# Reading substitutions in a nanobody against a SnoaL-like protein

The starting design is a nanobody whose CDR1 and CDR2 loops rest on a largely hydrophobic patch of the target, a SnoaL-like domain-containing protein from the Terrabacteria group.

Target sequence: MQNAEIFRTYLARFTSGDREGAAELLTEDFRFHGPMLQSEGKAAFLEGSAGLCPIMRGADVHRQWEAGDEVCSIYDFKIETSAGVSSIAMAEWTTFRDGKLAAARLIFDTAAMSALQPST

Starting nanobody: QVQLVESGGGLVQVGGSLRLSCVVSGSVFLILLMGWYRQAPGKRREMVADINFIDVITYAGSVKGRFTISRDNAKKTSYLQMNNVKPEDTGVYYCRLVQGRAYWGQGTQVTVSS

Co-folded model of the target and the binder:
């Protein structure tokens, strides 16, 4: 099984709110580093990201590169706001171990994310 | 650095009400989550309520309809209004904020007595 396929499966589960299914694809020591969340361990990551579940509306993966146990993915992350569904472009660098995500570094423009917040 | 200071805990009778406050100090920019957790003796810490960065609120099923979370961005304060409290609401209540890493307050005790 290609690690790029595992990432797409993980991302679909994560962005649809399938918390248990997403968790099955993470190592127990999974490390996450992004602009809005930094966590050590699977439990901390799932807890830190849980508030996104009500607003996530999937993701559109555009490109992936795989080299050894690493995958880089370019995708649109979709968030439902009061003004409708918005997309945020993301780059995510993931490292795999035994068919599971062991580490992820997420990169996106925080100004684009901030612009989704209510005006007041 | 970010610091969280809870207040408003104490003794409350079954069916009563209590309001907890959490004041955030330090540099804030883009908060992913702000909310409340609780821990009863012998149990794991559990989520009670949170507000995400676009003000969408999630409640634990055990408190939905009885507790209300809100925030005042100008005062950098989160509130937890606890109504119709039950004995199982007894525990230490922690304020939590996610901005990069998670930050926790020291906790405030809530004791529900009959």
């Amino acid at each position: 099984m290609q690690n790029a396929e595992i990432f797409r499966t993980y991302l679909a589960r994560f962005t649809s709110g399938d918390r248990e299914g997403a968790a099955e694809l993470l190592t127990e020591d999974f490390r996450f580093h992004g602009p809005m969340l930094q966590s050590e361990g699977k439990a901390a990551f799932l807890e830190g990201s849980a508030g996104l579940c009500p607003i996530m509306r999937g993701a559109d993966v555009h490109r992936q590169w795989e080299a050894g146990d690493e995958v880089c993915s370019i995708y649109d992350f979709k968030i439902e706001t009061s003004a409708g569904v918005s997309s945020i472009a993301m780059a995510e660098w993931t490292t795999f171990r035994d068919g599971k995500l062991a580490a992820a570094r997420l990169i996106f423009d925080t100004a684009a994310m901030s612009a989704l917040q209510p005006s007041t | 650095q970010v610091q969280l200071v809870e207040s408003g805990g104490g003794l409350v009778q079954v069916g009563g009400s209590l309001r907890l406050s959490c004041v955030v100090s330090g540099s804030v920019f883009l908060i992913l989550l702000m909310g409340w957790y609780r821990q009863a003796p012998g149990k794991r810490r559990e989520m009670v309520a949170d507000i995400n960065f676009i003000d969408v609120i999630t409640y634990a099923g055990s408190v939905k309809g009885r507790f209300t979370i809100s925030r005042d961005n100008a005062k950098k304060t989160s509130y937890l209004q606890m109504n119709n409290v039950k004995p199982e609401d007894t525990g230490v209540y922690y304020c939590r904020l996610v901005q990069g890493r998670a930050y926790w307050g020291q906790g405030t005790q809530v004791t529900v007595s009959s």

Numbering runs sequentially along each chain, not by an antibody scheme. Binder Leu30, Leu32 and Phe53 gather around target Met36, while binder Ile54 and Val56 meet target Ile55. In CDR3, binder Gly100 forms backbone hydrogen bonds with target Met36 and Gln38.

All structures and binding changes here are computed, not measured. Each variant is compared with the template, the best design so far, and all substitutions are in the binder.

## Asp50Tyr, Phe53Val and Val56Thr

Problem: In CDR2, Asp50 has no steady contact, and Val56 touches target Pro54 and Ile55. Phe53 packs against target Met36, Leu52, Ile55 and Met113. Is this variant expected to keep, gain or lose binding?

Solution: It is likely to lose much binding. No reliable pose emerges. Shrinking the central ring plausibly leaves a cavity, though the other substitutions may contribute.

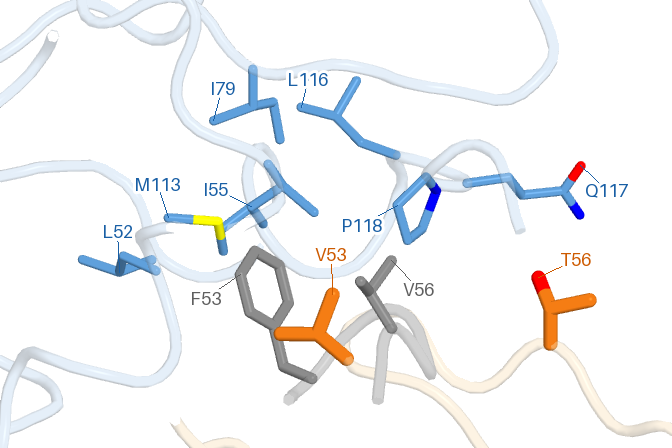
Phe53Val and Val56Thr near target Leu52, Ile55 and Met113, with old side chains gray, new ones orange and target residues blue. In every panel, a dashed line is a polar contact in that particular model; the text counts only contacts that most of the models share.

## Ile54Thr, Asp55Trp and Val98Met

Problem: Ile54 touches target Ile55, Thr81 and Leu116, and Asp55 meets target Pro118. CDR3's Val98 grazes target Met36 and Leu37. Should this count as a gain-of-binding variant?

Solution: No, the predicted loss is large, and the placement is uncertain. Polar threonine may suit those hydrophobic neighbours poorly, but it is not tested alone.

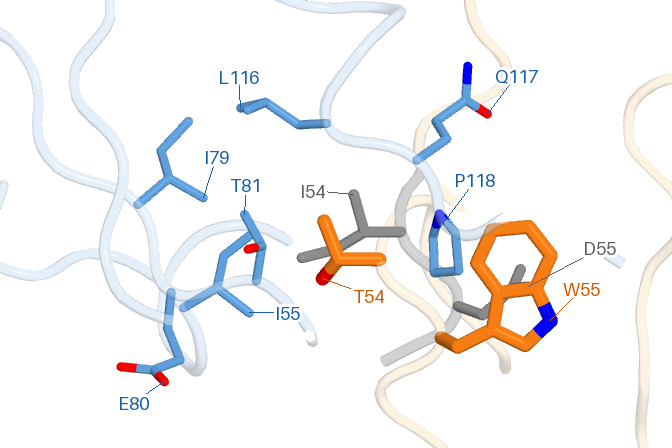
Ile54Thr and Asp55Trp near target Ile55, Leu116 and Pro118.

## Leu30Phe

Problem: CDR1's Leu30 nestles against target Met36, Met113, Ser114 and Gln117. Is binding impaired by phenylalanine here?

Solution: Yes, severely, by prediction. The nanobody finds no dependable pose, suggesting that a rigid ring fits this space poorly.

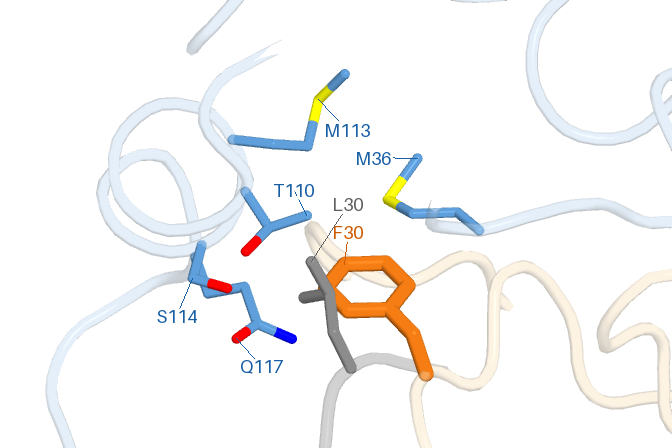
Leu30Phe near target Met36, Met113 and Ser114.

## Phe29Gln, Ile54Val and Val56Phe

Problem: CDR1's Phe29 touches target Thr110. Ile54 and Val56 share target Ile55. Predict the consequence for target engagement.

Solution: Engagement is probably stronger, and this variant becomes the template. Gln29 has no steady contact, Val54 keeps target Ile55 and Leu116 but drops Thr81, and Phe56 retains both of valine's partners. These contacts do not explain the gain.

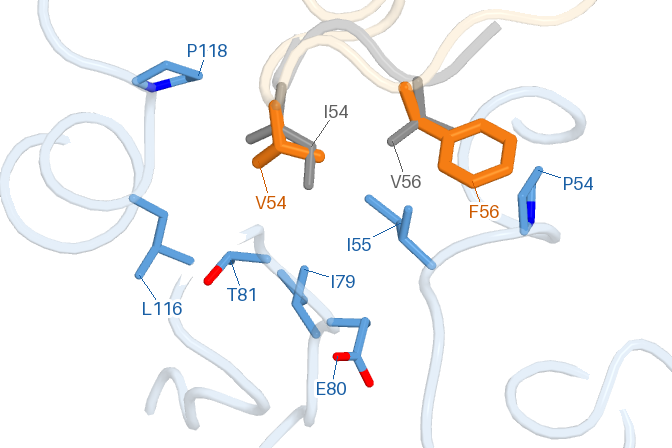
Ile54Val and Val56Phe near target Pro54, Ile55 and Leu116.

## Leu30Val, Phe53Met and Phe56Ile

Problem: Leu30 and Phe53 share target Met36 and Met113, while Phe56 covers target Pro54 and Ile55. Do you expect binding to hold, rise or fall?

Solution: It is expected to fall sharply, with no trustworthy pose. All the replacements are hydrophobic, so shape and volume probably matter too.

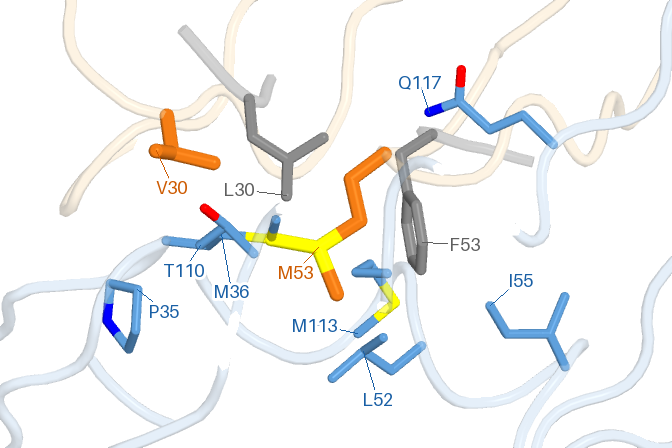
Leu30Val and Phe53Met near target Met36, Ile55 and Met113.

## Leu33Arg, Val54His and Gln99Met

Problem: CDR1's Leu33 brushes target Gly51, and CDR3's Gln99 brushes target Met36. Val54 contacts target Ile55 and Leu116. Does this variant gain binding?

Solution: No, predicted binding drops steeply and the pose is unresolved. Charged arginine or polar histidine may be costly to bury here.

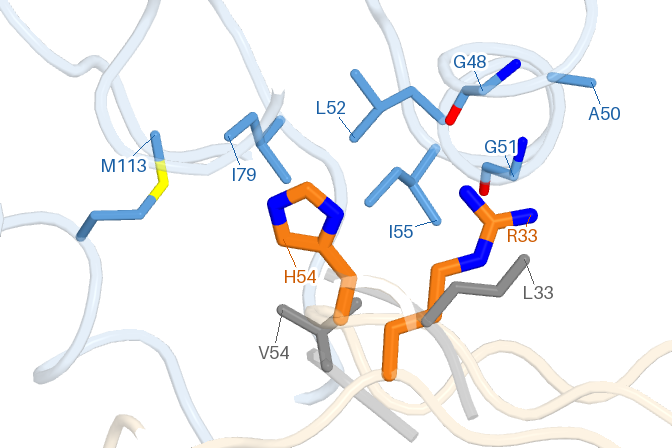
Leu33Arg and Val54His, overlaid on the template's pose, near target Gly51, Leu52 and Ile55.

## Leu30Phe, Val54Leu and Gly100Arg

Problem: Leu30 reaches target Met113 and Gln117 among its partners, Val54 meets target Ile55 and Leu116, and Gly100 bonds through its backbone. Does binding suffer?

Solution: Yes, it is predicted to weaken. Phe30 loses target Met113 and Gln117, and binder Asp55 leaves target Pro118. Leu54 and binder Phe53 gain packing on target Gln117, and Arg100 on target Gln38. Given its earlier result, Phe30 is the leading suspect.

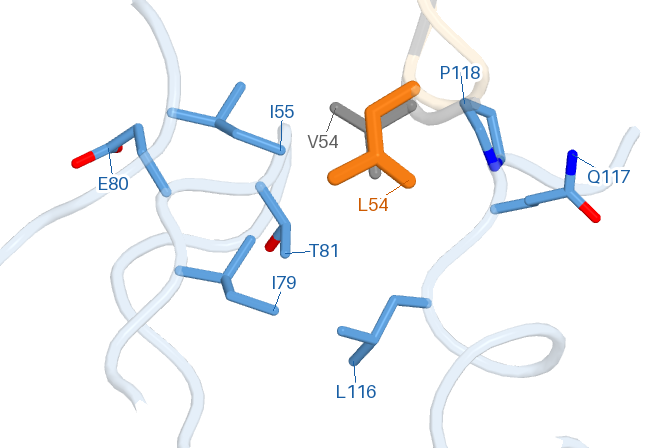
Val54Leu near target Ile55, Leu116 and Gln117.

## Leu30Phe on the Gln29 template

Problem: Leu30 still touches target Met36, Met113, Ser114 and Gln117. What does this substitution alone do to engagement now?

Solution: It probably weakens engagement. Phe30 keeps only target Met36 and Ser114. Binder Phe53 packs against target Gln117 but loses its backbone hydrogen bond to it, and binder Asn73 picks up target Thr120. The ring seems to unsettle its neighbours.

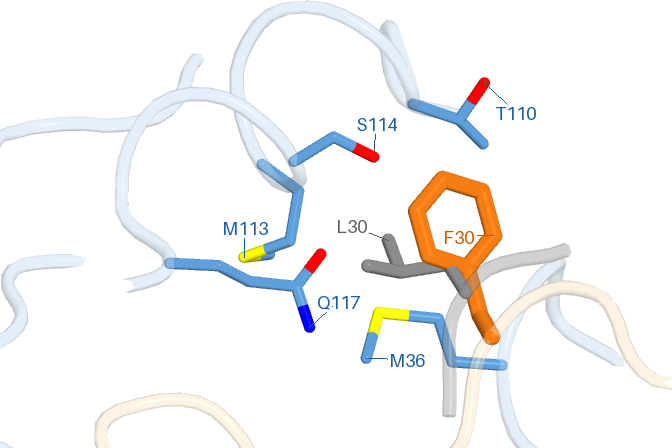
Leu30Phe near target Met36, Ser114 and Gln117.

## Leu30Lys, Phe56Val and Arg96Tyr

Problem: Leu30 sits between target Met36 and Met113, Phe56 lies on target Pro54 and Ile55, and CDR3's Arg96 skims target Glu47. Is binding likely to be kept, gained or lost?

Solution: A heavy loss is likely, with no convincing placement. Lysine's charge between two methionines is one plausible cause.

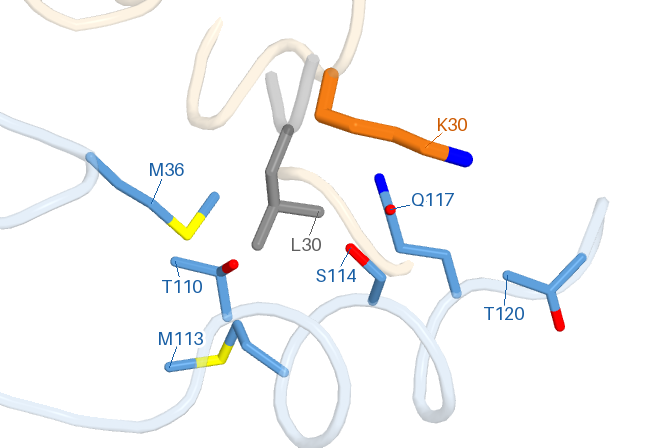
Leu30Lys near target Met36, Met113 and Gln117.

## Phe53Tyr, Phe56Tyr and Gly100Arg

Problem: Both phenylalanines touch target Ile55, and Gly100 pairs with the backbone of target Met36 and Gln38. Is this a gain-of-binding variant?

Solution: No, it loses predicted binding. Tyr53 hydrogen-bonds to the backbone of target Met113 and Ser114 but gives up target Ile55 and the bond to Gln117. Binder Val54 loses target Leu116. Tyr56 keeps its partners, and Arg100 adds packing. The new bonds may not repay the lost hydrophobic contact.

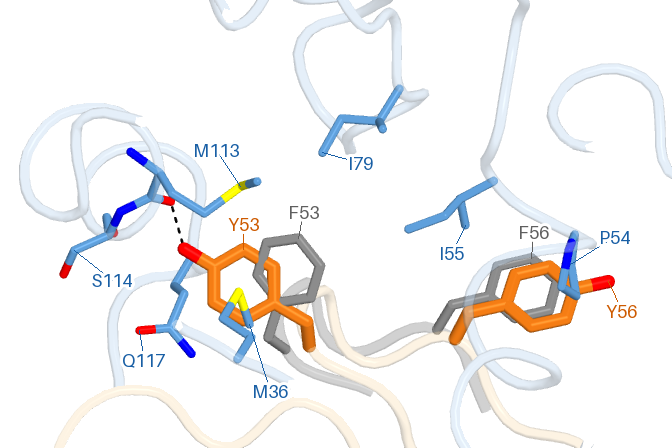
Phe53Tyr and Phe56Tyr near target Pro54, Ile55, Met113 and Ser114.

## Leu30Met, Asp55Glu and Phe56Ile

Problem: Leu30 adjoins target Met36 and Met113, Asp55 touches target Pro118, and Phe56 touches target Pro54 and Ile55. Is binding impaired?

Solution: Yes, greatly, in the model. Each substitution preserves chemical class, yet no pose is credible, so the cause stays open.

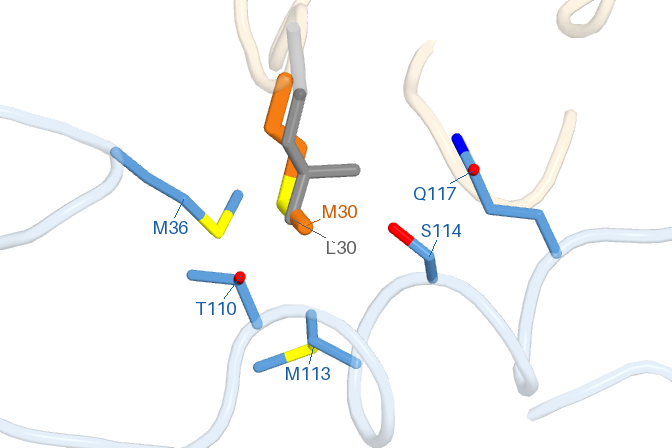
Leu30Met near target Met36, Met113 and Ser114.

## Leu30Phe and Thr58Leu

Problem: Leu30 retains its usual target partners, while CDR2's Thr58 has no steady contact. Predict the effect on engagement.

Solution: Engagement is probably far weaker, with no settled pose. Phe30 alone costs less on this template, so Leu58 may add to the damage.

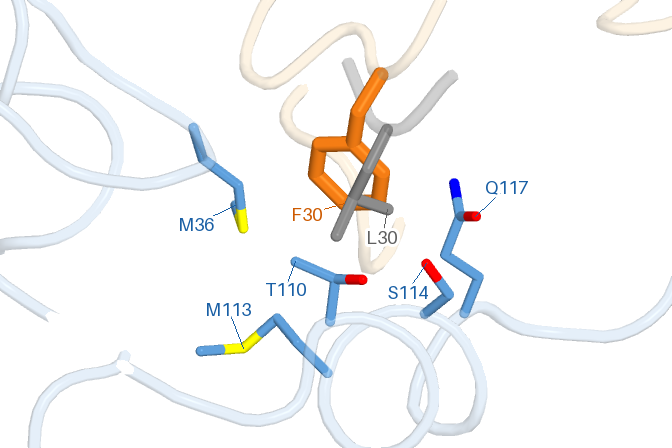
Leu30Phe near target Thr110, Met113 and Ser114.

## Val54Leu and Phe56Val

Problem: Val54 contacts target Ile55 and Leu116, and Phe56 contacts target Pro54 and Ile55. Should binding stay level, improve or decline?

Solution: It is likely to improve, and this variant becomes the template. Leu54 and binder Phe53 both add packing against target Gln117, while Val56 keeps the ring's partners. Leucine's longer reach may help, although the pair changes together. Each also appears in an earlier losing variant, where Leu30 is replaced too.

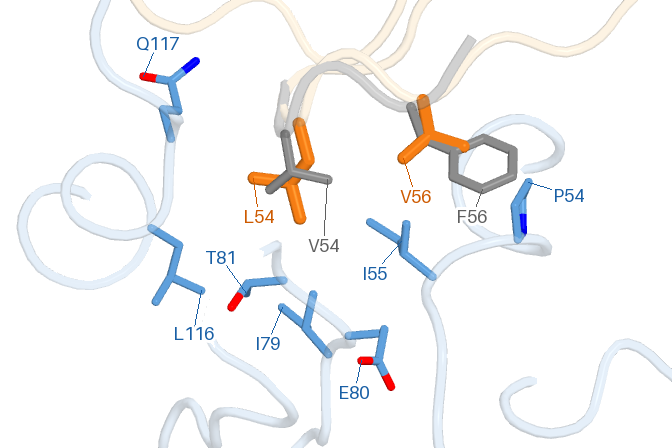
Val54Leu and Phe56Val near target Pro54, Ile55, Leu116 and Gln117.

## Leu54Pro and Asp55Asn

Problem: Leu54 spans target Ile55, Leu116 and Gln117, while Asp55 only grazes target Pro118. Does this pair gain binding?

Solution: No, a large loss is predicted, and the pose is undetermined. Proline shortens the side chain and constrains the backbone, which could distort CDR2.

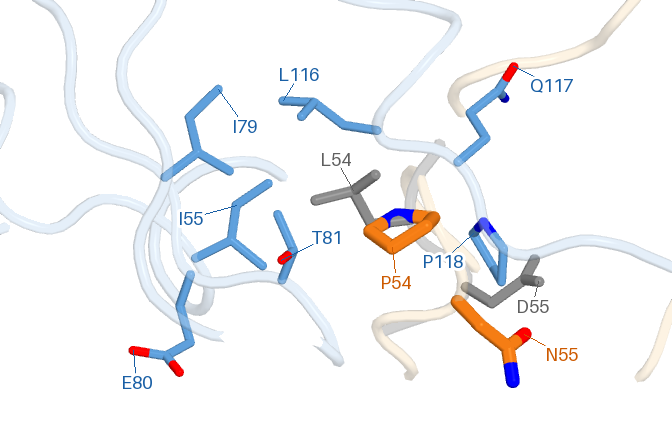
Leu54Pro and Asp55Asn, overlaid on the template's pose, near target Ile55, Leu116 and Pro118.

## Leu33Val

Problem: Leu33 rests against target Gly51, in a helix. Does valine impair binding?

Solution: Not at all: predicted binding is enhanced, and this variant becomes the template. Val33 still touches target Gly51, while binder Arg96 loses target Glu47. A shorter side chain may sit more easily against the helix, but no new contact explains the gain.

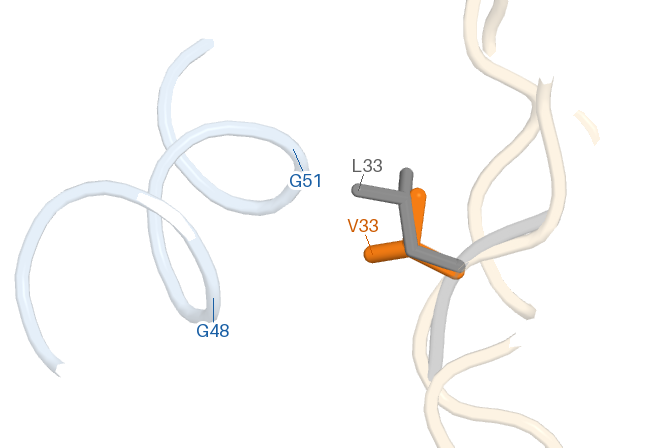
Leu33Val near target Gly48 and Gly51.

## Leu30Phe, Gly100Val and Ala102Ile

Problem: Leu30 now touches target Met36, Met113 and Ser114. Gly100 keeps its backbone bonds, and CDR3's Ala102 has no steady contact. What happens to engagement?

Solution: It is probably weaker. Val100 keeps the bonds and packs against target Gln38, and Ile102 reaches target Gly48. However, Phe30 trades target Met113 for Gln117, and binder Phe53 loses target Met36. Peripheral gains apparently cannot offset a disturbed core.

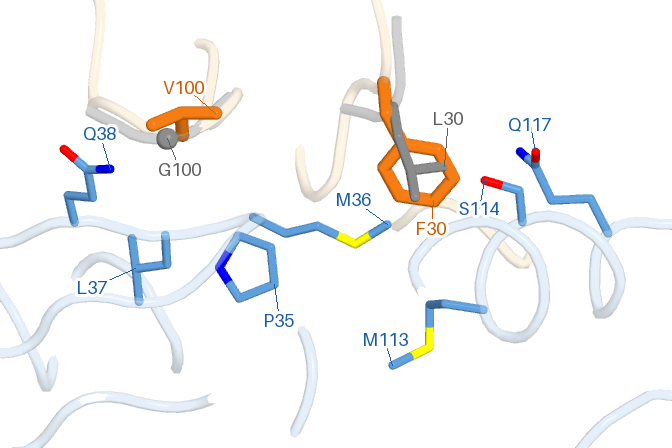
Leu30Phe and Gly100Val near target Met36, Gln38 and Met113.

## The resulting design

The best design is the Leu33Val template, which differs from the start by Phe29Gln, Leu33Val and Ile54Leu. Its predicted binding is far better than the start's, with moderate confidence in the interface.

Final nanobody: QVQLVESGGGLVQVGGSLRLSCVVSGSVQLILVMGWYRQAPGKRREMVADINFLDVITYAGSVKGRFTISRDNAKKTSYLQMNNVKPEDTGVYYCRLVQGRAYWGQGTQVTVSS

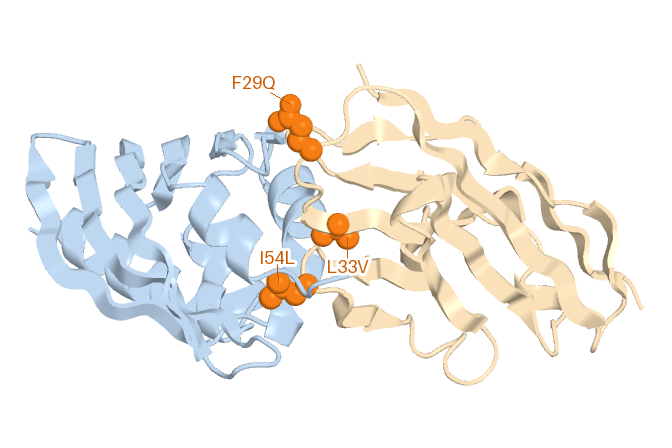
The final complex, with the target pale blue, the binder pale orange and side chains that differ from the start as orange spheres.

## What this target wants

The predictions favor a closely fitted hydrophobic core: binder Leu30, Leu32 and Phe53 around target Met36, with Leu30 and Phe53 also reaching target Met113. Every variant replacing Leu30 or Phe53 fares worse, though only Leu30Phe is tested alone.

Around target Ile55, they favor an aliphatic residue at binder position 54, with leucine in the best design, and a hydrophobic one at 56, where valine and phenylalanine both serve. Against target Gly51, they prefer valine to leucine at binder position 33, alongside binder Asn52's hydrogen bond to that glycine's backbone. Binder Tyr37 packs against target Glu47, and Gly100 supplies backbone bonds to target Met36 and Gln38. Position 29 needs no ring.

Avoid phenylalanine at binder position 30. On the weaker evidence of combined substitutions, also avoid charge at 30 or 33, polar residues or proline at 54, and extra CDR3 bulk, whose added contacts never accompany a predicted gain.